Mutating a minibinder against a Kineococcus anti-anti-sigma factor

Target sequence: MSTPSPEPSSPRSPDLREDRPDGLVTVERDGDRVLVHLSGEIDDELRLDLDEAAARVGTLLRSRPRAGGDAVHVEATGVSFMDSAGAAFLARLAVLARPARVSVAPSRTVAFLLDVTALADVLDVTGDVIEDVTGDVTDPDGRAGF

Starting binder: HKSREERRREFKRRMREMRERIGPKKFRKLRKFLRELRDKFFKKLKKVLKKMGVEDAEELVEEYRRYNFEDLLELLREFGIDAEEFYYFVFSN

Structure prediction before any mutation:
């Protein structure tokens, strides 16, 4: 991907990876907690990466001192779409982190999914998605019931 | 305090808004996922109720099929079922 100055990398492509979903998951330590970054489309095409990420979270959690509060933070404000693969991943993180909790900073799409699946009851949703409460004509919840 | 009817109307509106946001293709995937999640939820719930000795588990599950997930989560709590583990098993299949 990078720099073939020519037009999009030569004519199209026999290369079938051109349609990567832009989904990305990364895991790193962030001070006292494990930081998981999600962006793009989090669906089954990312499943192997999600499995690897969950395993890495488990490893990092076992190697740190006992921490109260949220042991894992998921930064998901850049997620444009999420389905069952992403939901399963978040649920797995919640189990891995017990008895500590998992916080999630969601995009609008993720916040909707967490709410309608009730996963918001087993995660700490943070970062407050309701940046747009100007939706005065929106119904009372302005999507923010979330 | 909102009635179940009001919550259902709100859910339908939010689903329509989501369709506009992600487009019909992804929306169809989302609906399929939610339907499959509901099916797995009720299958697992029925098994749990039977193991607990609830004689009318099948009829109880049929009564609850029209509930949204928020109401269903409250039902789990009333039966003393750990919601985190329940959802993990539902997603893990």
């Amino acid at each position: 991907m990078s720099t073939p100055s020519p037009e999009p990398s030569s004519p199209r492509s026999p290369d079938l990876r051109e349609d990567r979903p832009d989904g990305l998951v990364t895991v790193e330590r962030d001070g006292d907690r494990v930081l998981v970054h999600l962006s793009g489309e989090i669906d089954d095409e990312l499943r192997l990466d999600l499995d690897e990420a969950a395993a890495r979270v488990g490893t990092l959690l076992r190697s740190r001192p006992r921490a109260g509060g949220d042991a894992v933070h998921v930064e998901a404000t850049g997620v444009s779409f999420m389905d069952s693969a992403g939901a399963a991943f978040l649920a797995r993180l919640a189990v891995l982190a017990r008895p500590a909790r998992v916080s999630v900073a969601p995009s609008r799409t993720v916040a909707f999914l967490l709410d309608v699946t009730a996963l918001a009851d087993v995660l700490d949703v943070t970062g407050d998605v309701i940046e747009d409460v100007t939706g005065d004509v929106t119904d009372p919840d302005g999507r923010a019931g979330f | 305090h909102k009635s179940r009817e009001e919550r259902r109307r709100e859910f339908k509106r939010r689903m329509r808004e989501m369709r506009e946001r992600i487009g019909p293709k992804k929306f169809r995937k989302l609906r399929k996922f939610l339907r499959e999640l509901r099916d797995k939820f009720f299958k697992k719930l029925k098994k749990v109720l039977k193991k607990m000795g609830v004689e009318d588990a099948e009829e109880l599950v049929e009564e609850y099929r029209r509930y949204n997930f928020e109401d269903l989560l409250e039902l789990l709590r009333e039966f003393g079922i750990d919601a985190e583990e329940f959802y993990y098993f539902v997603f893990s299949n």

All structures and effects on binding here are computed predictions, not measurements.

(1) Q: Does p.Phe42Leu with p.Glu85Leu improve binding over the starting design? A: Yes, predicted binding improves greatly, making this mutant the baseline for further mutations. Glu85 only grazes target Arg98, whereas Leu85 rests against target Val95 and Arg98, and binder Tyr87 gains target Leu119. Position 42 makes no lasting contact either way. Leucine plausibly suits the nonpolar valine and arginine stem, though neither mutation is tested alone.

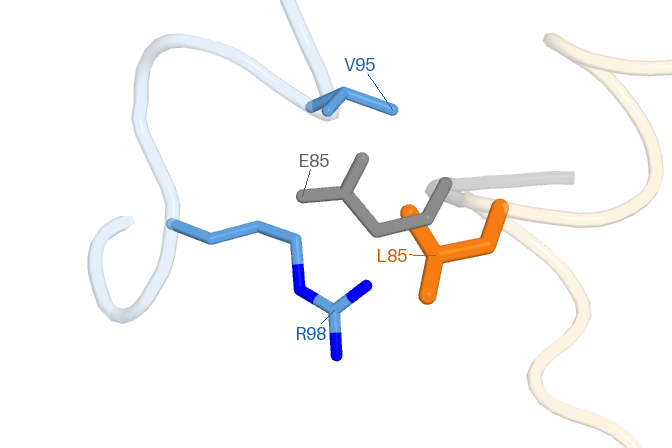
p.Glu85Leu, with the old side chain gray, the new orange, and target Val95 and Arg98 blue. Here and below, any dashes link polar atoms that lie close in one sampled model; the text goes by what most predictions agree on, which may be fewer bonds.

(2) Q: After p.Phe69Leu and p.Glu70Asn, does binding go down? A: Yes, predicted binding falls, so the baseline stays. Leu69 keeps the contact with target Thr117, while Asn70 meets target Ala118 and removes a negative charge near target Asp121. Easing that repulsion should help, so losing the aromatic ring is the likelier cost.

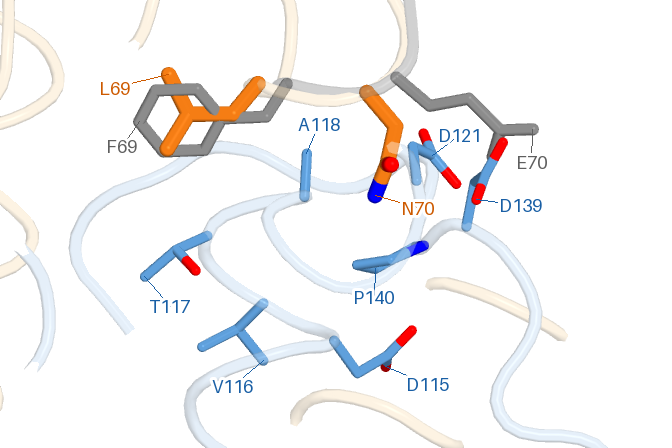
p.Phe69Leu and p.Glu70Asn beside target Thr117, Ala118 and Asp121.

(3) Q: With p.Asp82Ala and p.Glu84Phe, does the binder become less sticky? A: Yes, it is predicted to be far less sticky, and both are dropped. Asp82 and Glu84 each form a salt bridge with target Arg98, and Glu84 also touches target Val122. The mutant cannot be placed reliably, which suggests that this arginine needs an acidic partner.

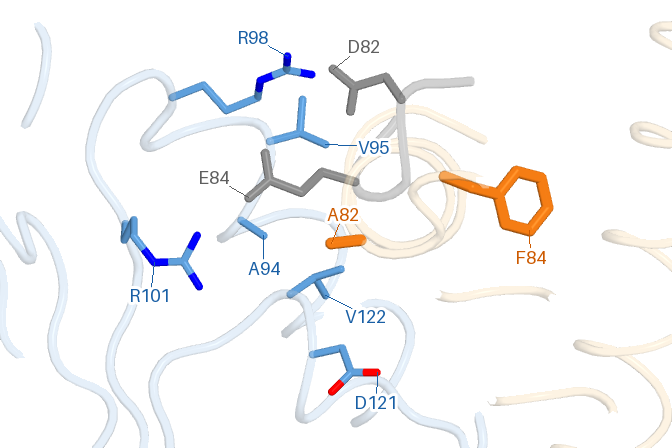
p.Glu84Phe and p.Asp82Ala with target Arg98, Arg101 and Val122.

(4) Q: Do p.Phe33Tyr, p.Arg38Leu, p.Arg65Tyr and p.Glu84Arg make a better or worse binder? A: A far worse one in the prediction, so none is kept. No dependable bound arrangement emerges. In the baseline, Phe33 lies against target Asp83, Ser84, Ala87 and Leu113, while Arg38 and Arg65 lack steady partners. Reversing the charge of Glu84 beside target Arg98 may turn attraction into repulsion, but that mutation is not isolated.

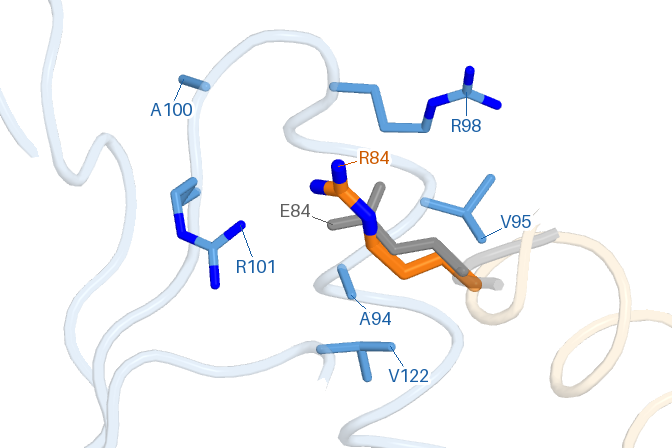
p.Glu84Arg near target Arg98, Arg101 and Val122.

(5) Q: Is binding preserved with p.Arg7His, p.Ala83Thr, p.Leu85Asn and p.Tyr87Asn? A: No, predicted binding is sharply reduced, and the baseline stands. Tyr87 hydrogen-bonds to the backbone of target Thr117 and touches target Leu119; Asn87 merely brushes target Ala118. Asn85 trades nonpolar packing for a hydrogen bond to target Arg98, and neither His7 nor Thr83 holds a contact. The binder shifts and loses its Asp82 salt bridge, perhaps because small polar side chains anchor this helix poorly.

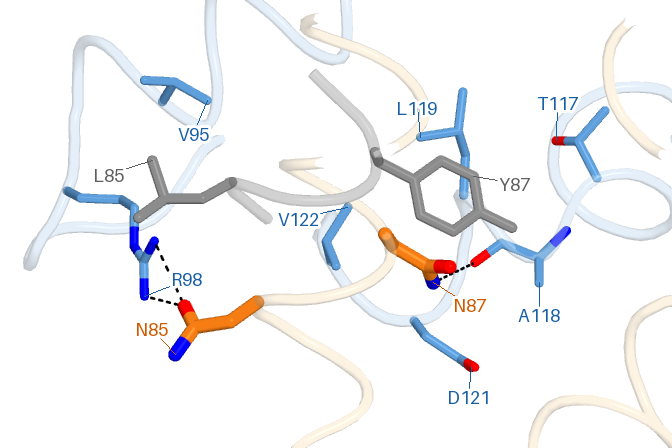
p.Tyr87Asn and p.Leu85Asn with target Val95, Arg98, Thr117 and Leu119.

(6) Q: Do p.Arg8Lys, p.Arg21Gln, p.Lys29Leu and p.Phe69His improve on the baseline? A: No, predicted binding declines steeply, and all are discarded. Leu29 forfeits the salt bridges from Lys29 to target Asp43 and Asp83, a plausible cause. Gln21 leaves target Arg108 to hydrogen-bond with target Thr109, and position 8 stays unengaged. His69 keeps target Thr117 and adds target Ala118 and Phe146, though its polarity may suit them poorly.

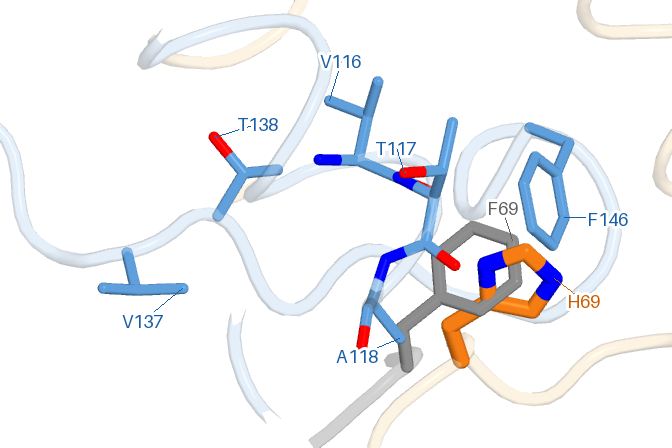
p.Phe69His among target Thr117, Ala118 and Phe146.

(7) Q: Does binding drop after p.Arg38Tyr, p.Tyr67Asn, p.Phe69Leu and p.Tyr88Met? A: Yes, computed binding drops a long way, leaving the baseline unchanged. The binder shifts, Leu69 loses target Thr117 and only skims target Val116, and Met88 keeps target Val95 but loses target Arg92. Positions 38 and 67 have no stable contact before or after, pointing tentatively to the lost rings at 69 and 88.

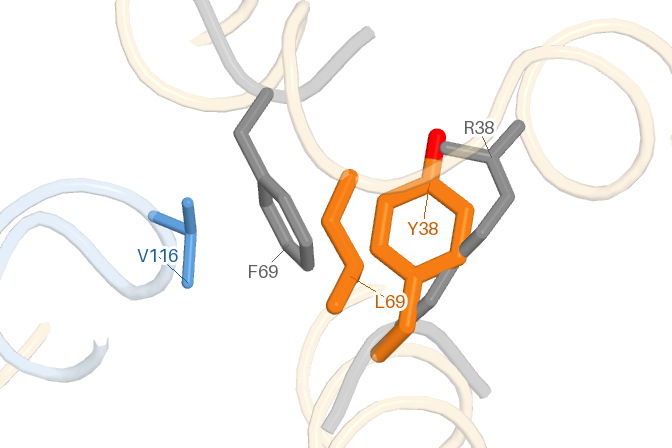
p.Phe69Leu and p.Arg38Tyr with target Val116.

(8) Q: Does p.Arg38His make the binder less sticky? A: No, it is modelled as stickier and becomes the baseline. Arg38 has no steady partner, but His38 settles against target Ala144 and Phe146, and binder Asp39 gains a salt bridge to target Arg143. A compact, mostly neutral ring probably fits the target's tail better than a long cation.

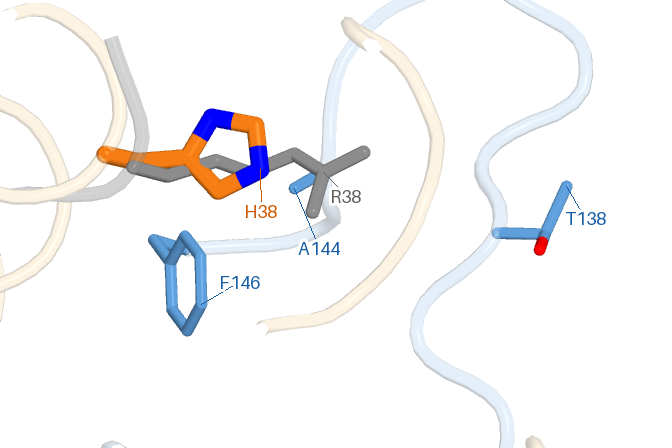
p.Arg38His beside target Ala144 and Phe146.

(9) Q: Is the binder better or worse with p.Arg7Asn, p.Leu30Val, p.Phe33Tyr and p.Asp39Met? A: Much worse, by prediction, so none carries forward. The original residues meet target Gly135, Phe112, the Asp83 patch and Arg143, respectively. The mutant's placement is too uncertain to show new contacts. Tyr33 also appears in mutant 4, hinting that its added hydroxyl fits badly.

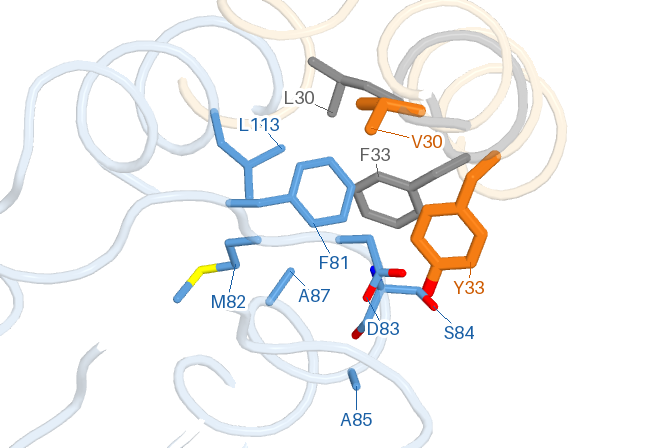
p.Phe33Tyr and p.Leu30Val with target Asp83, Ser84 and Leu113.

(10) Q: Does the p.Lys26Ala mutant preserve binding? A: No, predicted binding is greatly reduced, so Lys26 stays. The lysine forms a salt bridge with target Glu41 and leans on target Phe81; alanine keeps only the latter. Among other changes, binder Ile22 loses target Phe81 and binder Tyr88 loses target Val95. The long, positive side chain appears to secure this edge of the interface.

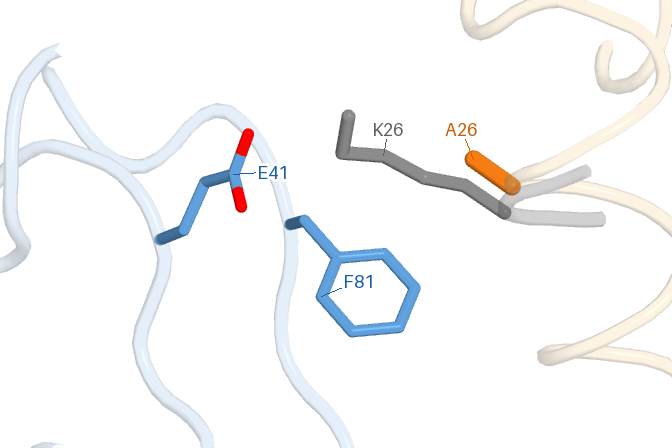
p.Lys26Ala beside target Glu41 and Phe81.

(11) Q: Compared with the baseline, does p.Asp39Glu improve binding? A: No, predicted binding is on a par, and Asp39 remains. The longer glutamate loses the salt bridge to target Arg143, and binder Arg14 parts from target Glu131, while binder Lys29 gains target Phe81. Those bridges seem to contribute little.

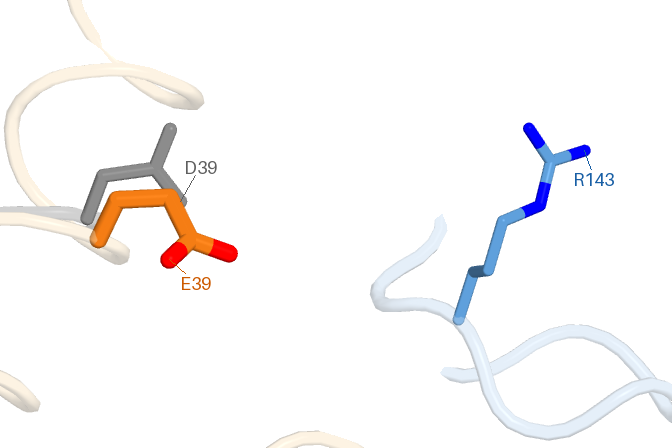
p.Asp39Glu with target Arg143.

(12) Q: After p.Arg66Phe and p.Phe69Tyr, does binding go down? A: Yes, modelled binding goes down, and neither is adopted. Position 66 loses target Gly142. Phe69 nestles among target Val116, Thr117 and Phe146, whereas Tyr69 retains only the threonine. A hydroxyl may be unwelcome in this largely nonpolar spot, although either mutation could be responsible.

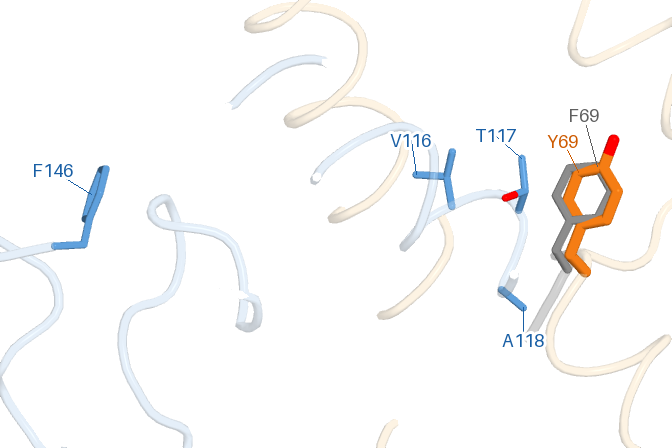
p.Phe69Tyr with target Val116, Thr117 and Phe146.

(13) Q: With p.Arg8Lys, p.Leu75Val, p.Phe91Leu and p.Ser92Asn, is the binder less sticky? A: No, it is predicted to be stickier, and all four enter the baseline. Leu91 keeps target Ala87 and Ala88 and exchanges target Ala91 for Leu119. Unlike the unengaged serine, Asn92 hydrogen-bonds to the backbone of target Ala88. Position 8 loses target Asp136, and position 75 still has no partner. Leucine's fit and asparagine's longer reach may explain the gain, but neither is isolated.

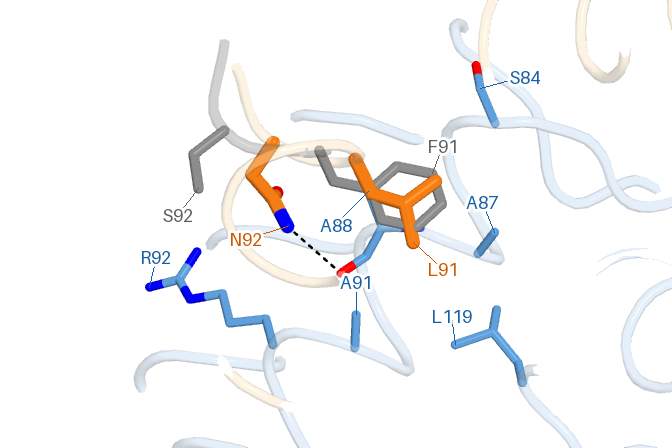
p.Phe91Leu and p.Ser92Asn near target Ala87, Ala88 and Leu119.

(14) Q: Do p.Met18Ile and p.Lys29Arg give a better or worse binder? A: Neither; predicted binding stays comparable, and the baseline holds. Ile18 keeps target Phe112 but loses target Thr109. Arg29 reproduces the lysine's salt bridges to target Asp43 and Asp83, suggesting that either positive side chain serves.

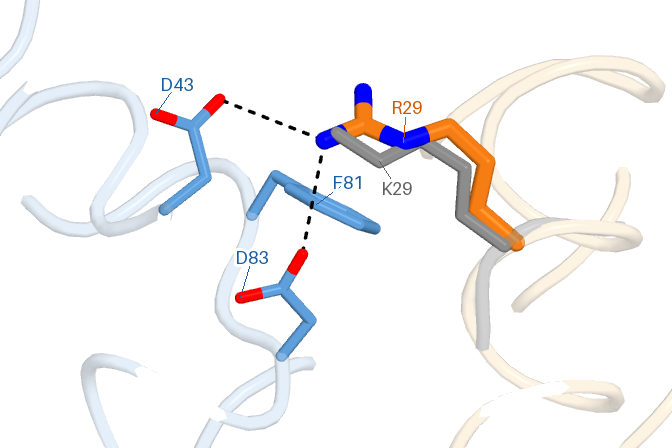
p.Lys29Arg beside target Asp43, Phe81 and Asp83.

(15) Q: Is binding preserved with p.Arg21Glu? A: Yes, predicted binding is essentially preserved, and the baseline keeps Arg21. Glutamate replaces a like-charge encounter with target Arg108 by a salt bridge and also touches target Thr109. The contacts do not explain why this brings no gain.

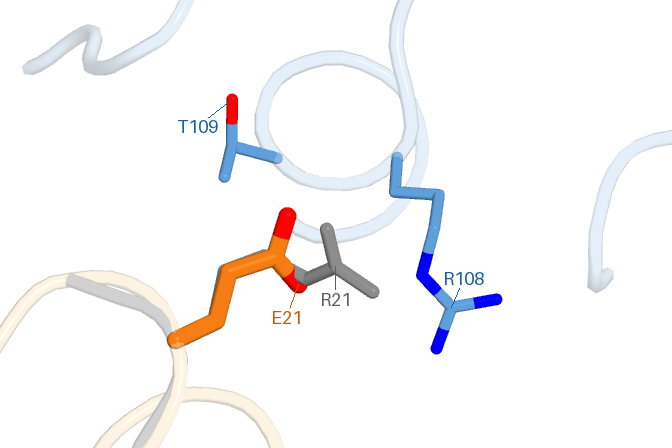
p.Arg21Glu beside target Arg108 and Thr109.

(16) Q: Do p.Arg31Ile, p.Arg77Glu, p.Tyr88Arg and p.Leu91Phe improve binding? A: No, computed binding declines severely, and the mutant is set aside. No trustworthy complex emerges. In the baseline, Arg31 and Arg77 hydrogen-bond to the backbones of target Phe146 and Asp121, respectively, and Tyr88 lies against target Arg92 and Val95. Glu77 and Arg88 would each face a like charge, a possible cause. Phe91, accommodated in earlier baselines, is less suspect.

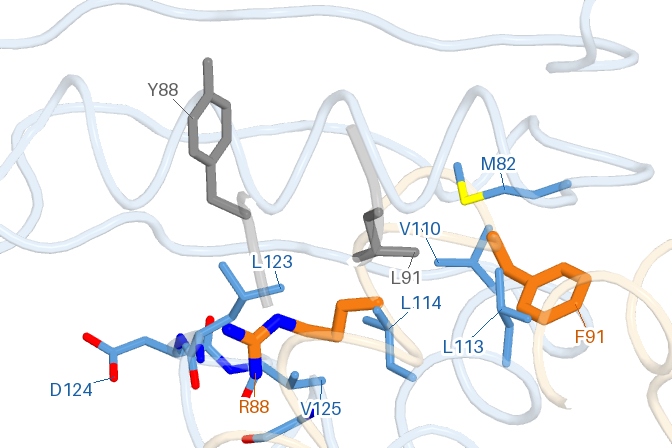
p.Leu91Phe and p.Tyr88Arg with target Met82, Leu113, Leu114 and Leu123.

(17) Q: Does binding fall after p.Phe11Tyr, p.Arg13Gln, p.Arg31Met and p.Phe33Gln? A: No, predicted binding stays level, and the baseline is retained. Tyr11 gives up target Val116 and Val137 through Asp139, Met31 moves from target Phe146 to Phe112, and position 13 remains unengaged. Gln33 loses target Ala87 and Leu113 but hydrogen-bonds to target Asp83 and Ser84, possibly offsetting the lost packing.

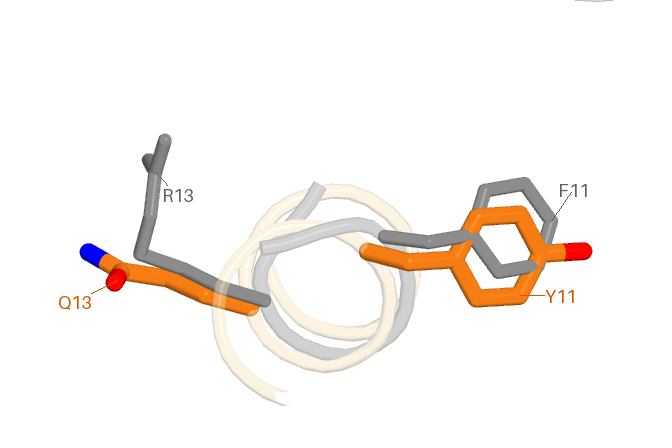
p.Phe11Tyr and p.Arg13Gln, with no target residue near enough to draw.

The best design overall is mutant 13, predicted to bind far better than the start. It carries p.Arg8Lys, p.Arg38His, p.Phe42Leu, p.Leu75Val, p.Glu85Leu, p.Phe91Leu and p.Ser92Asn.

Final binder: HKSREERKREFKRRMREMRERIGPKKFRKLRKFLRELHDKFLKKLKKVLKKMGVEDAEELVEEYRRYNFEDLLEVLREFGIDAELFYYFVLNN

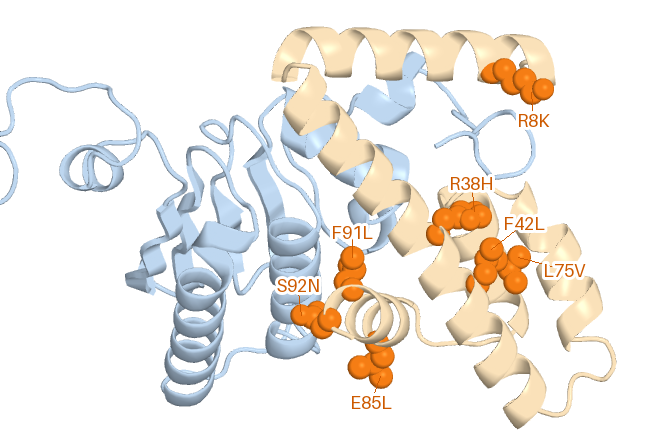
The final complex, with the target pale blue, the binder pale orange and the mutated side chains as orange spheres.

Against this target, the predictions favor nonpolar packing flanked by complementary charges. The clearest evidence, from single mutations, supports a positive Lys26 facing target Glu41 and a compact His38 against target Ala144 and Phe146. Combined mutations suggest keeping lysine or arginine at binder position 29 for target Asp43 and Asp83, and acids at 82 and 84 for target Arg98. They also favor Phe69 on target Val116 and Thr117, Leu85 and Tyr88 on target Val95, Tyr87 and Leu91 on target Leu119, and Asn92 reaching the backbone of target Ala88.

The predictions argue against removing or reversing those charges, replacing Phe69, or putting small polar residues at binder positions 85 and 87. Binder position 33 appears to accept phenylalanine or glutamine, while tyrosine is suspect. An extra salt bridge, as at binder position 21, need not strengthen predicted binding.